# Shaping a nanobody against UPF0337 protein pc0632

The target was the bacterial UPF0337 protein pc0632, possibly just one domain of it. Its binding site lay mostly on helices, with a few loop residues, and mixed hydrophobic side chains with charged ones.

Target sequence: MNKDQIEGEWKNIKGIVKEKWGKLTDNDLTEINGQREQMLGKLQSLYGYSKEQAEKEWKDFQDKHR

The binder was a nanobody (VHH) of 118 residues, which began as: EVQLVESGGRLVRTGGSLRLSCAASGSISSIDAMGWFRQAPGKEREVVALIDIGLGLTWHADFVKGRFTISRDNAKNTVYLQMNSLKPEDTAVYYCAAYLLNISETYWGQGTQVTVSS

Folding the sequences together gives this model.
């Protein structure tokens, strides 16, 4: 793989997240830092989800993009 | 500016399991994604699995789906590759990688050798 192919792999996974949840900023992603409860809290605050709804949306999203 | 140290590679039998670790240090707050790549002798380096640091979204190449799982320990800035049902064709040097979006750069570890025997 050349440098452009490698960078393309990185950008594709990040783009998938921002396409689904466009209200998430880069700063939001930094604050979440892979922590499930922080992620669920951000989805609740930005999109008005209940905790159960946020859990379902995240699970469905991960399953679709595995 | 980012240092990546892989560990855990060794000789294992076909059907065996192995867990690789990659510890990140240095400017770790700038890491947007991490992943595992591998390179067999005489072949090009290929992507194995990736993890987005922000939301923890994982991706696995088709040739390892159901067998390998990437994960991250949030507290330790460490990513893992759990490898199950290993095959001789999985023999390769496995490289940890980290991506820094702000400078569009990929940092690489030195690699860890995985050898799968019959």

Numbering runs sequentially along each chain and follows no antibody scheme. All structures and binding changes here came from computation, and none was observed in an experiment. Each step mutated the best design so far and was compared with it.

## CDR3 and CDR2 at target W10 and V17

The first step was Y99→M in the binder's CDR3 loop. The tyrosine had rested against target E7 and W10 and hydrogen-bonded to E7. The variant was predicted to associate less readily than the starting design. It could not be placed reliably on the target, but losing the ring and its hydroxyl was a plausible cause.

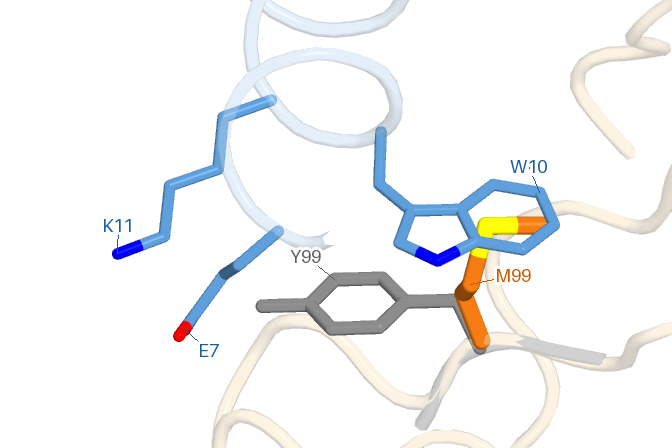
Y99→M laid onto the earlier pose, with the old side chain gray, the new one orange, and target E7, W10 and K11 blue. These views use one predicted model apiece and draw its polar contacts as dashes; a bond that most other predictions lack is treated as absent in the text.

L55→D/Y99→E changed the same tyrosine along with a CDR2 leucine that had nestled among target V17, W21, L24, L29, I32, M39 and W58. With these mutations, the binder was expected to bind less strongly. No dependable pose emerged. Burying a carboxylate among hydrophobic residues is generally costly, although the paired mutations left the blame unassigned.

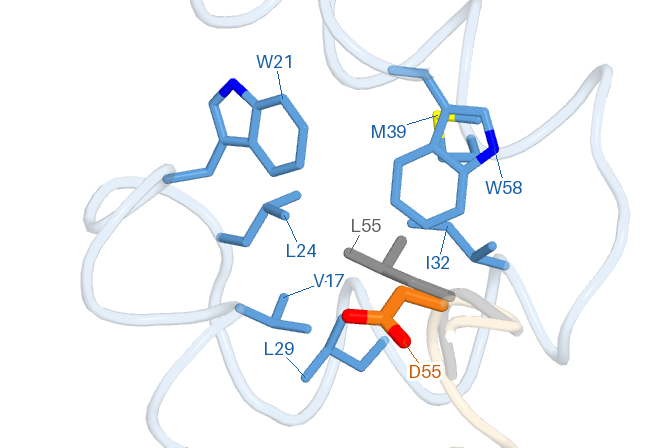
L55→D laid onto the earlier pose, among target V17, W21, L24, L29, I32, M39 and W58.

T106→F replaced a CDR3 threonine that had touched target I6 and W10 and hydrogen-bonded to W10. The computed result was a loss in affinity, and the binder's placement was uncertain. Phenylalanine lacks a hydroxyl for that bond and may also have been too bulky.

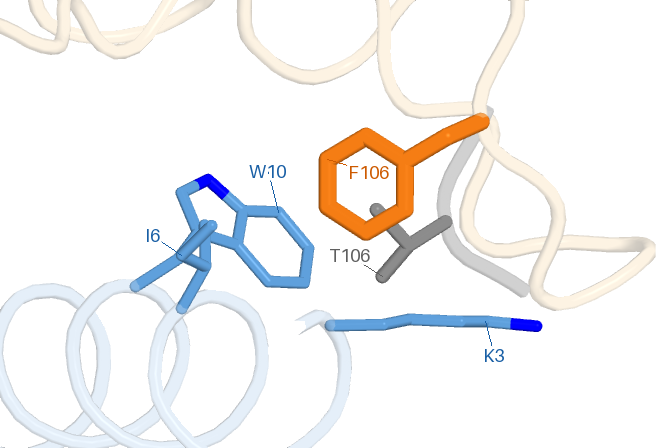
T106→F beside target K3, I6 and W10.

Y99→V again removed the tyrosine lying against target E7 and W10. Predicted binding went down, with no well-defined complex. Like methionine, valine offered E7 no good polar partner, which suggested that a merely hydrophobic side chain was insufficient here.

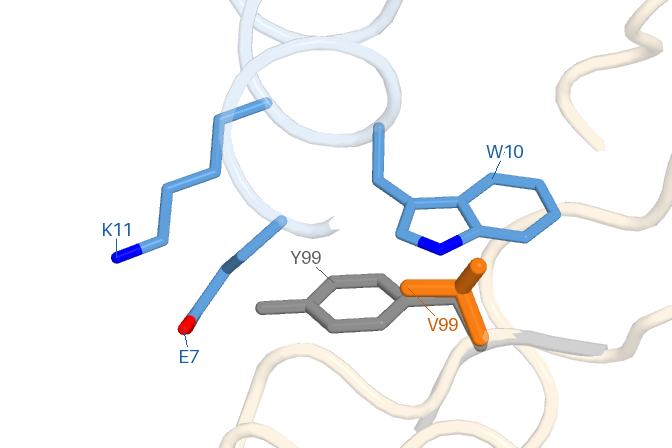
Y99→V laid onto the earlier pose, near target E7, W10 and K11.

L55→M exchanged the leucine in the target's hydrophobic cluster around V17, W21 and M39. In the modelled complex, the variant bound more favorably and became the best design so far. The methionine touched target V17, W21, L24, L29, M39 and now L43, though no longer I32, and its backbone hydrogen-bonded to target W58. A longer, more flexible side chain that remained nonpolar probably fitted the cluster better.

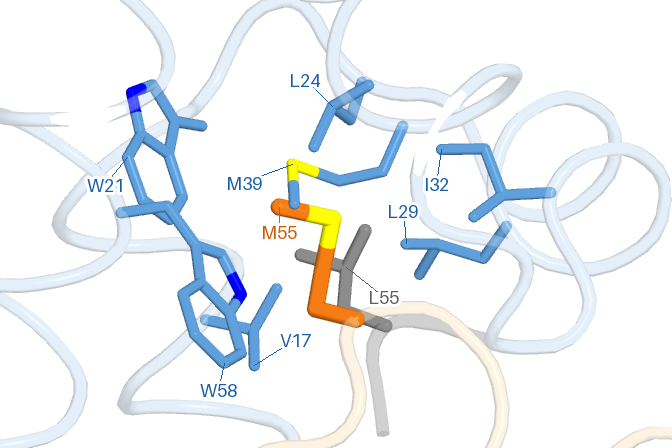
L55→M among target V17, W21, L24, L29, I32, M39 and W58.

## The binder's loops and the target's C-terminal end

With M55 carried forward, T58→S trimmed a CDR2 threonine that had hydrogen-bonded to target Q62 through both backbone and side chain. Predicted target engagement was greatly reduced. Serine keeps the hydroxyl and loses only a methyl group, and without a reliable pose the size of the loss went unexplained.

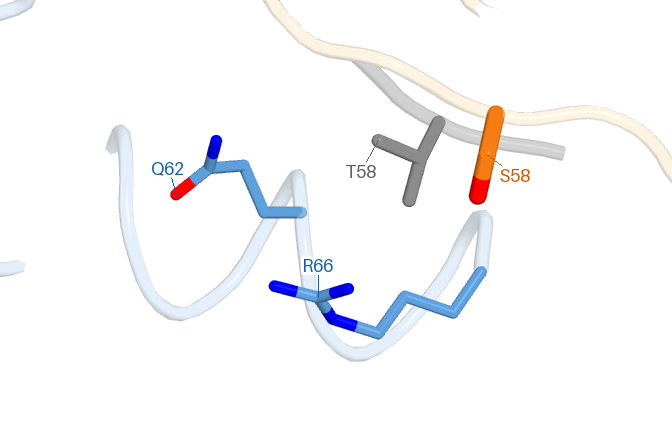
T58→S near target Q62 and R66.

S29→R/G35→E/L101→I altered binder residues that had only grazed target T30, W10 and D26, respectively. The variant was predicted to associate far less readily than the best design so far, and its position on the target was unresolved. Glutamate may have crowded the space left by glycine near W10, but no mutation was tested alone.

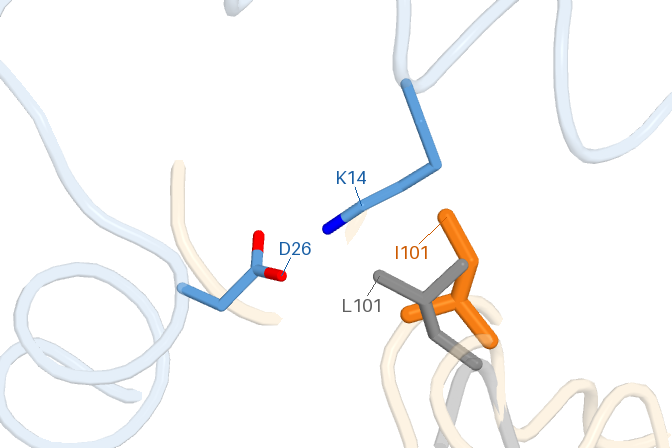
L101→I laid onto the earlier pose, near target K14 and D26.

Next came D52→S/T58→S/Y99→R. Binder D52 had touched target I13 and V17 and formed a salt bridge with K14. The threonine had bonded to target Q62, and the tyrosine had met target E7 and W10. The computed result was a gain in affinity, and all three mutations were kept.

The binder shifted on the target. Its S52 touched target I13, its S58 hydrogen-bonded to the backbone of target H65 and R66, and its R99 formed a salt bridge with target E7 while lying against W10. The backbone of binder M55 now bonded to target Q62, and binder W59 reached target N12. In the framework, F37 traded target I6 and W10 for E9, and E44 lost its bond to target M1. Since T58→S alone had fared so poorly, its effect probably depended on the accompanying mutations and the new pose.

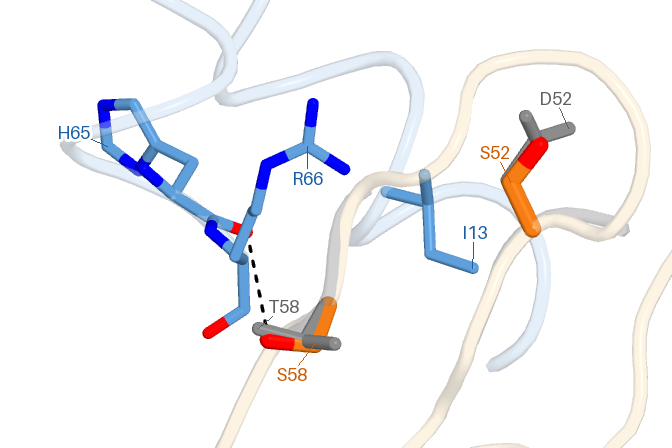
T58→S and D52→S, with the old binder laid onto the new pose, near target I13, H65 and R66.

G56→E/L57→I changed neighbors in CDR2. The glycine had only brushed target H65 and R66, while the leucine had rested on target I16, F61 and Q62. Predicted binding went up, and this became the best design so far. Binder E56 formed a salt bridge with target R66, and I57 kept the leucine's partners while adding target I13 and H65. The charge pairing, the broader packing, or both could have supplied the gain.

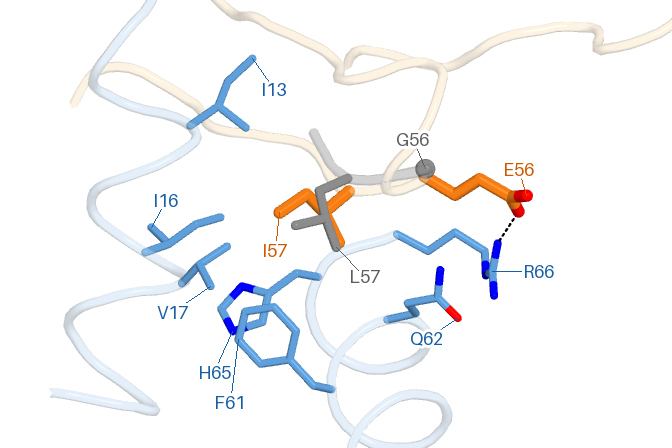
G56→E and L57→I beside target I13, I16, V17, F61, Q62, H65 and R66.

## CDR3 along the target's N-terminal helix

R99→E/L101→K replaced the arginine that had paired with target E7 and leaned on W10, along with a leucine touching target N33. In the modelled complex, the variant bound about as favorably as the best design so far and was not adopted. Binder E99 stayed against W10 without the salt bridge, and K101 scarcely reached N33. The bridge to E7 therefore seemed dispensable in this pose, unless the lysine compensated for it.

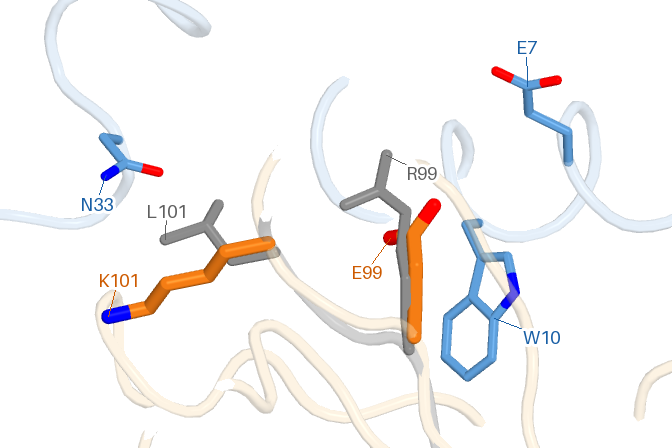
R99→E and L101→K near target E7, W10 and N33.

A98→P changed an alanine with only marginal contact to target W10. Predicted engagement was reduced. Proline made equally little contact, but binder A97, S52 and F37 lost their hold on target W10, I13 and E9, respectively, while binder M55 gained target G34. Proline's constrained backbone may have disturbed the base of CDR3 and the packing around it.

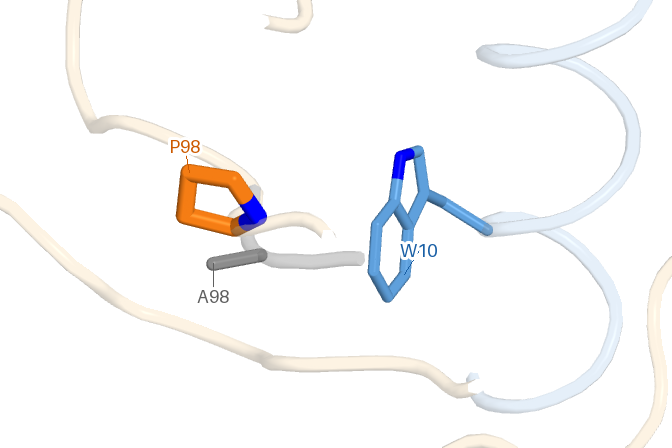
A98→P beside target W10.

T106→H replaced the threonine that had sat against target I6 and bonded to W10. The variant was predicted to associate less readily. Yet histidine touched target I6, E7 and W10 and hydrogen-bonded to E7 and W10, so the contacts did not explain the loss. Taken with the phenylalanine result, it suggested that a small side chain suited this position better than a ring.

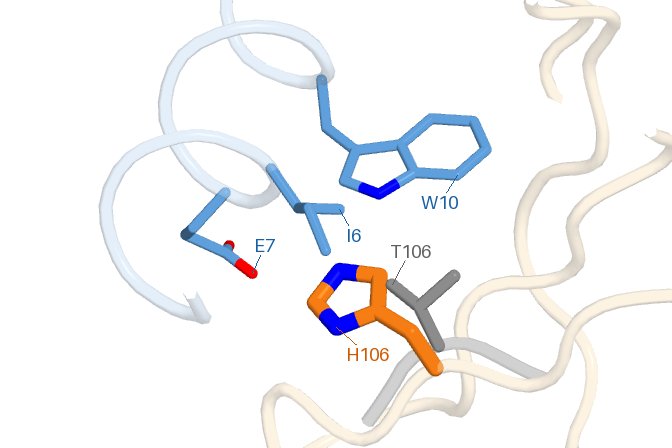
T106→H beside target I6, E7 and W10.

## The hydrophobic surface and its charged edges

M55→S/R99→E changed both CDR2 and CDR3. In the current pose, the methionine had lain against target V17 and W58 with a backbone bond to Q62, and the arginine had met target E7 and W10. With these mutations, the binder was expected to bind less strongly.

The pose moved, leaving binder S55 with only target V17. Binder E99 kept target W10 and, along with binder D32, formed a salt bridge to target K14. Binder I57 lost target I13 and Q62. Because R99→E had been tolerated in another pairing, the small polar serine was the likelier cause.

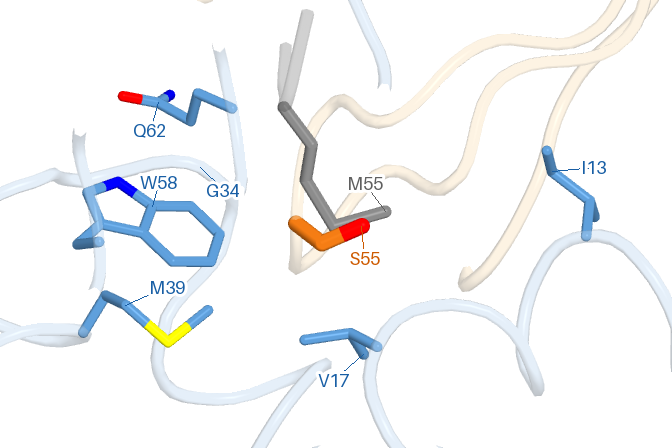
M55→S among target I13, V17, G34, M39, W58 and Q62.

M34→I/A97→M/S104→N followed. Binder A97 had rested on target W10, which binder M34 only skimmed, and binder S104 had lightly touched target K3 and E7. The computed result was a large loss in affinity. Neither I34 nor M97 held a consistent target contact, N104 just grazed K3, and binder T106 lost its hydrogen bond to W10. Extra bulk at position 97 may have upset the fit around the tryptophan, though this step did not isolate it.

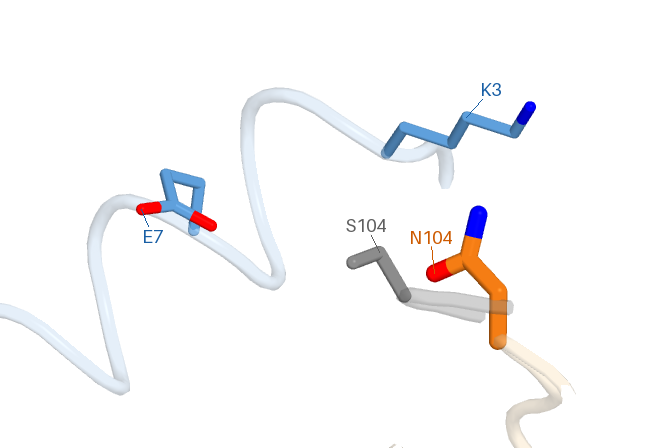
S104→N near target K3 and E7.

E56→V/A98→I replaced the glutamate paired with target R66 and the alanine at the edge of target W10. Predicted binding went down. Valine made only glancing contact with target Q62 and R66, isoleucine gained nothing on W10, and binder L101 left target N33. Losing the salt bridge was a reasonable explanation, but the larger residue at 98 could also have contributed.

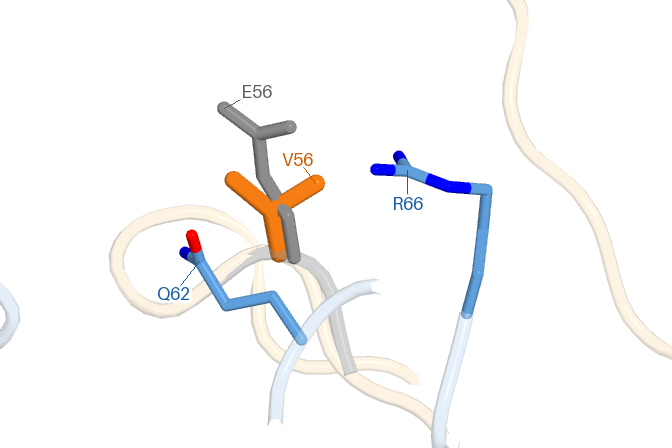
E56→V near target Q62 and R66.

M55→T/L101→I changed the methionine on target V17 and W58 and the leucine on target N33. In the modelled complex, the variant bound far less favorably. Threonine kept W58 and the backbone bond to target Q62, but exchanged V17 for target G34. Isoleucine hardly met N33, and binder S58 lost its bond to the backbone of target R66. A short polar residue again seemed a poor substitute for methionine, although L101→I may have shared the blame.

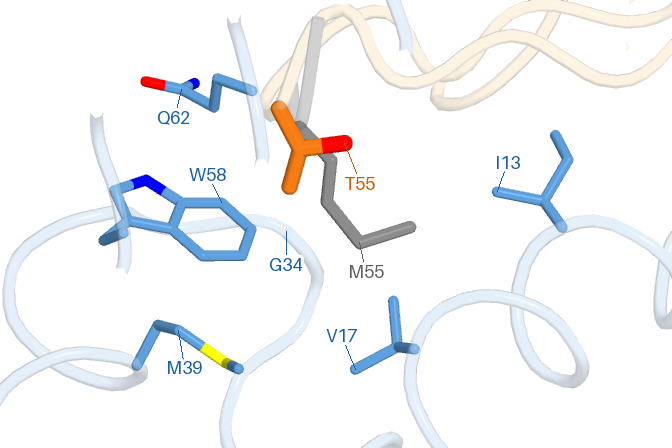
M55→T among target I13, V17, G34, M39, W58 and Q62.

A97→L/S104→D replaced the alanine against target W10 and the serine loosely adjoining target K3 and E7. Predicted engagement was sharply reduced. Leucine still touched W10, but aspartate brought its negative charge close to E7. Binder R99 lost its salt bridge to E7, and binder F37 and I57 lost target E9 and I16, respectively. Charge repulsion, crowding at position 97, or both may have been responsible.

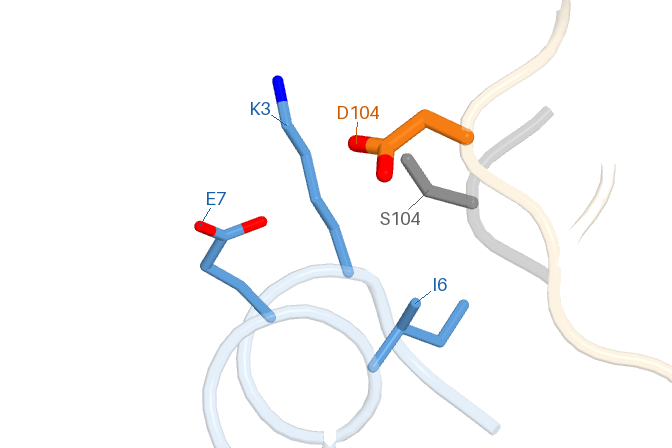
S104→D near target K3, I6 and E7.

I57→H exchanged the isoleucine that had spanned target I13, I16, F61, Q62 and H65. The variant was predicted to associate much less readily. Histidine hydrogen-bonded to the backbone of target I13 and touched I13, I16, V17 and F61, but gave up Q62 and H65. The new bond probably did not repay the cost of placing a polar ring on a largely hydrophobic surface.

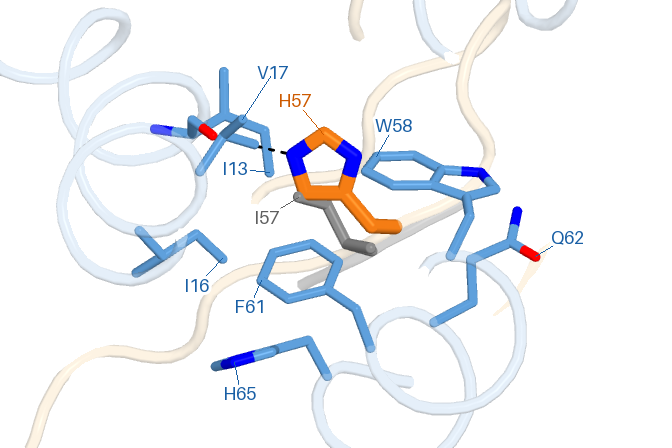
I57→H among target I13, I16, V17, W58, F61, Q62 and H65.

M55→D changed only the methionine that had rested on target V17 and W58. With this mutation, the binder was expected to bind far less strongly. Aspartate kept W58 and the backbone bond to target Q62 but lost V17, and binder L101 slipped off target N33. As a lone mutation, it gave the clearest support for the inference that position 55 needed a nonpolar side chain.

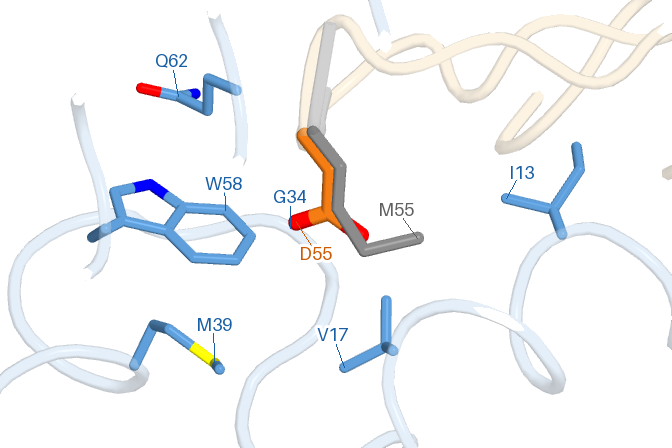
M55→D among target I13, V17, G34, M39, W58 and Q62.

## The whole interface

The best design overall carried D52→S/L55→M/G56→E/L57→I/T58→S/Y99→R. It was predicted to bind far better than the starting design, with moderate confidence in the modelled interface.

Final sequence: EVQLVESGGRLVRTGGSLRLSCAASGSISSIDAMGWFRQAPGKEREVVALISIGMEISWHADFVKGRFTISRDNAKNTVYLQMNSLKPEDTAVYYCAARLLNISETYWGQGTQVTVSS

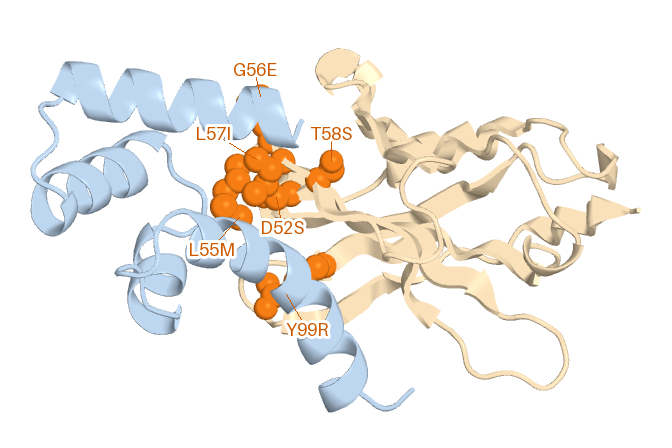
The final complex, with the target pale blue, the binder pale orange, and side chains that differ from the start as orange spheres.

The predictions favored a CDR2 that covered the target's hydrophobic surface, with a long nonpolar residue at binder position 55 against target V17 and W58, and a branched aliphatic one at 57 against target I13, I16 and F61. Polar contacts bordered this patch, with binder E56 facing target R66 and binder S58 bonding to the target's C-terminal backbone. That serine was favored only in company with binder S52 and R99.

Around target W10, the predictions favored keeping the binder's compact A97, A98 and hydrogen-bonding T106. Binder A33 and L50 also touched W10 but were never varied. Position 99 appeared to suit a side chain that could lie on W10 and ended in a polar group, with its charge seemingly less important in the final pose.

The computed outcomes argued against short polar or acidic residues at binder position 55, histidine at 57, proline at 98 and rings at 106. Less certainly, because the mutations came in groups, they also disfavored bulk at 97 and a negative charge at 104 beside target E7.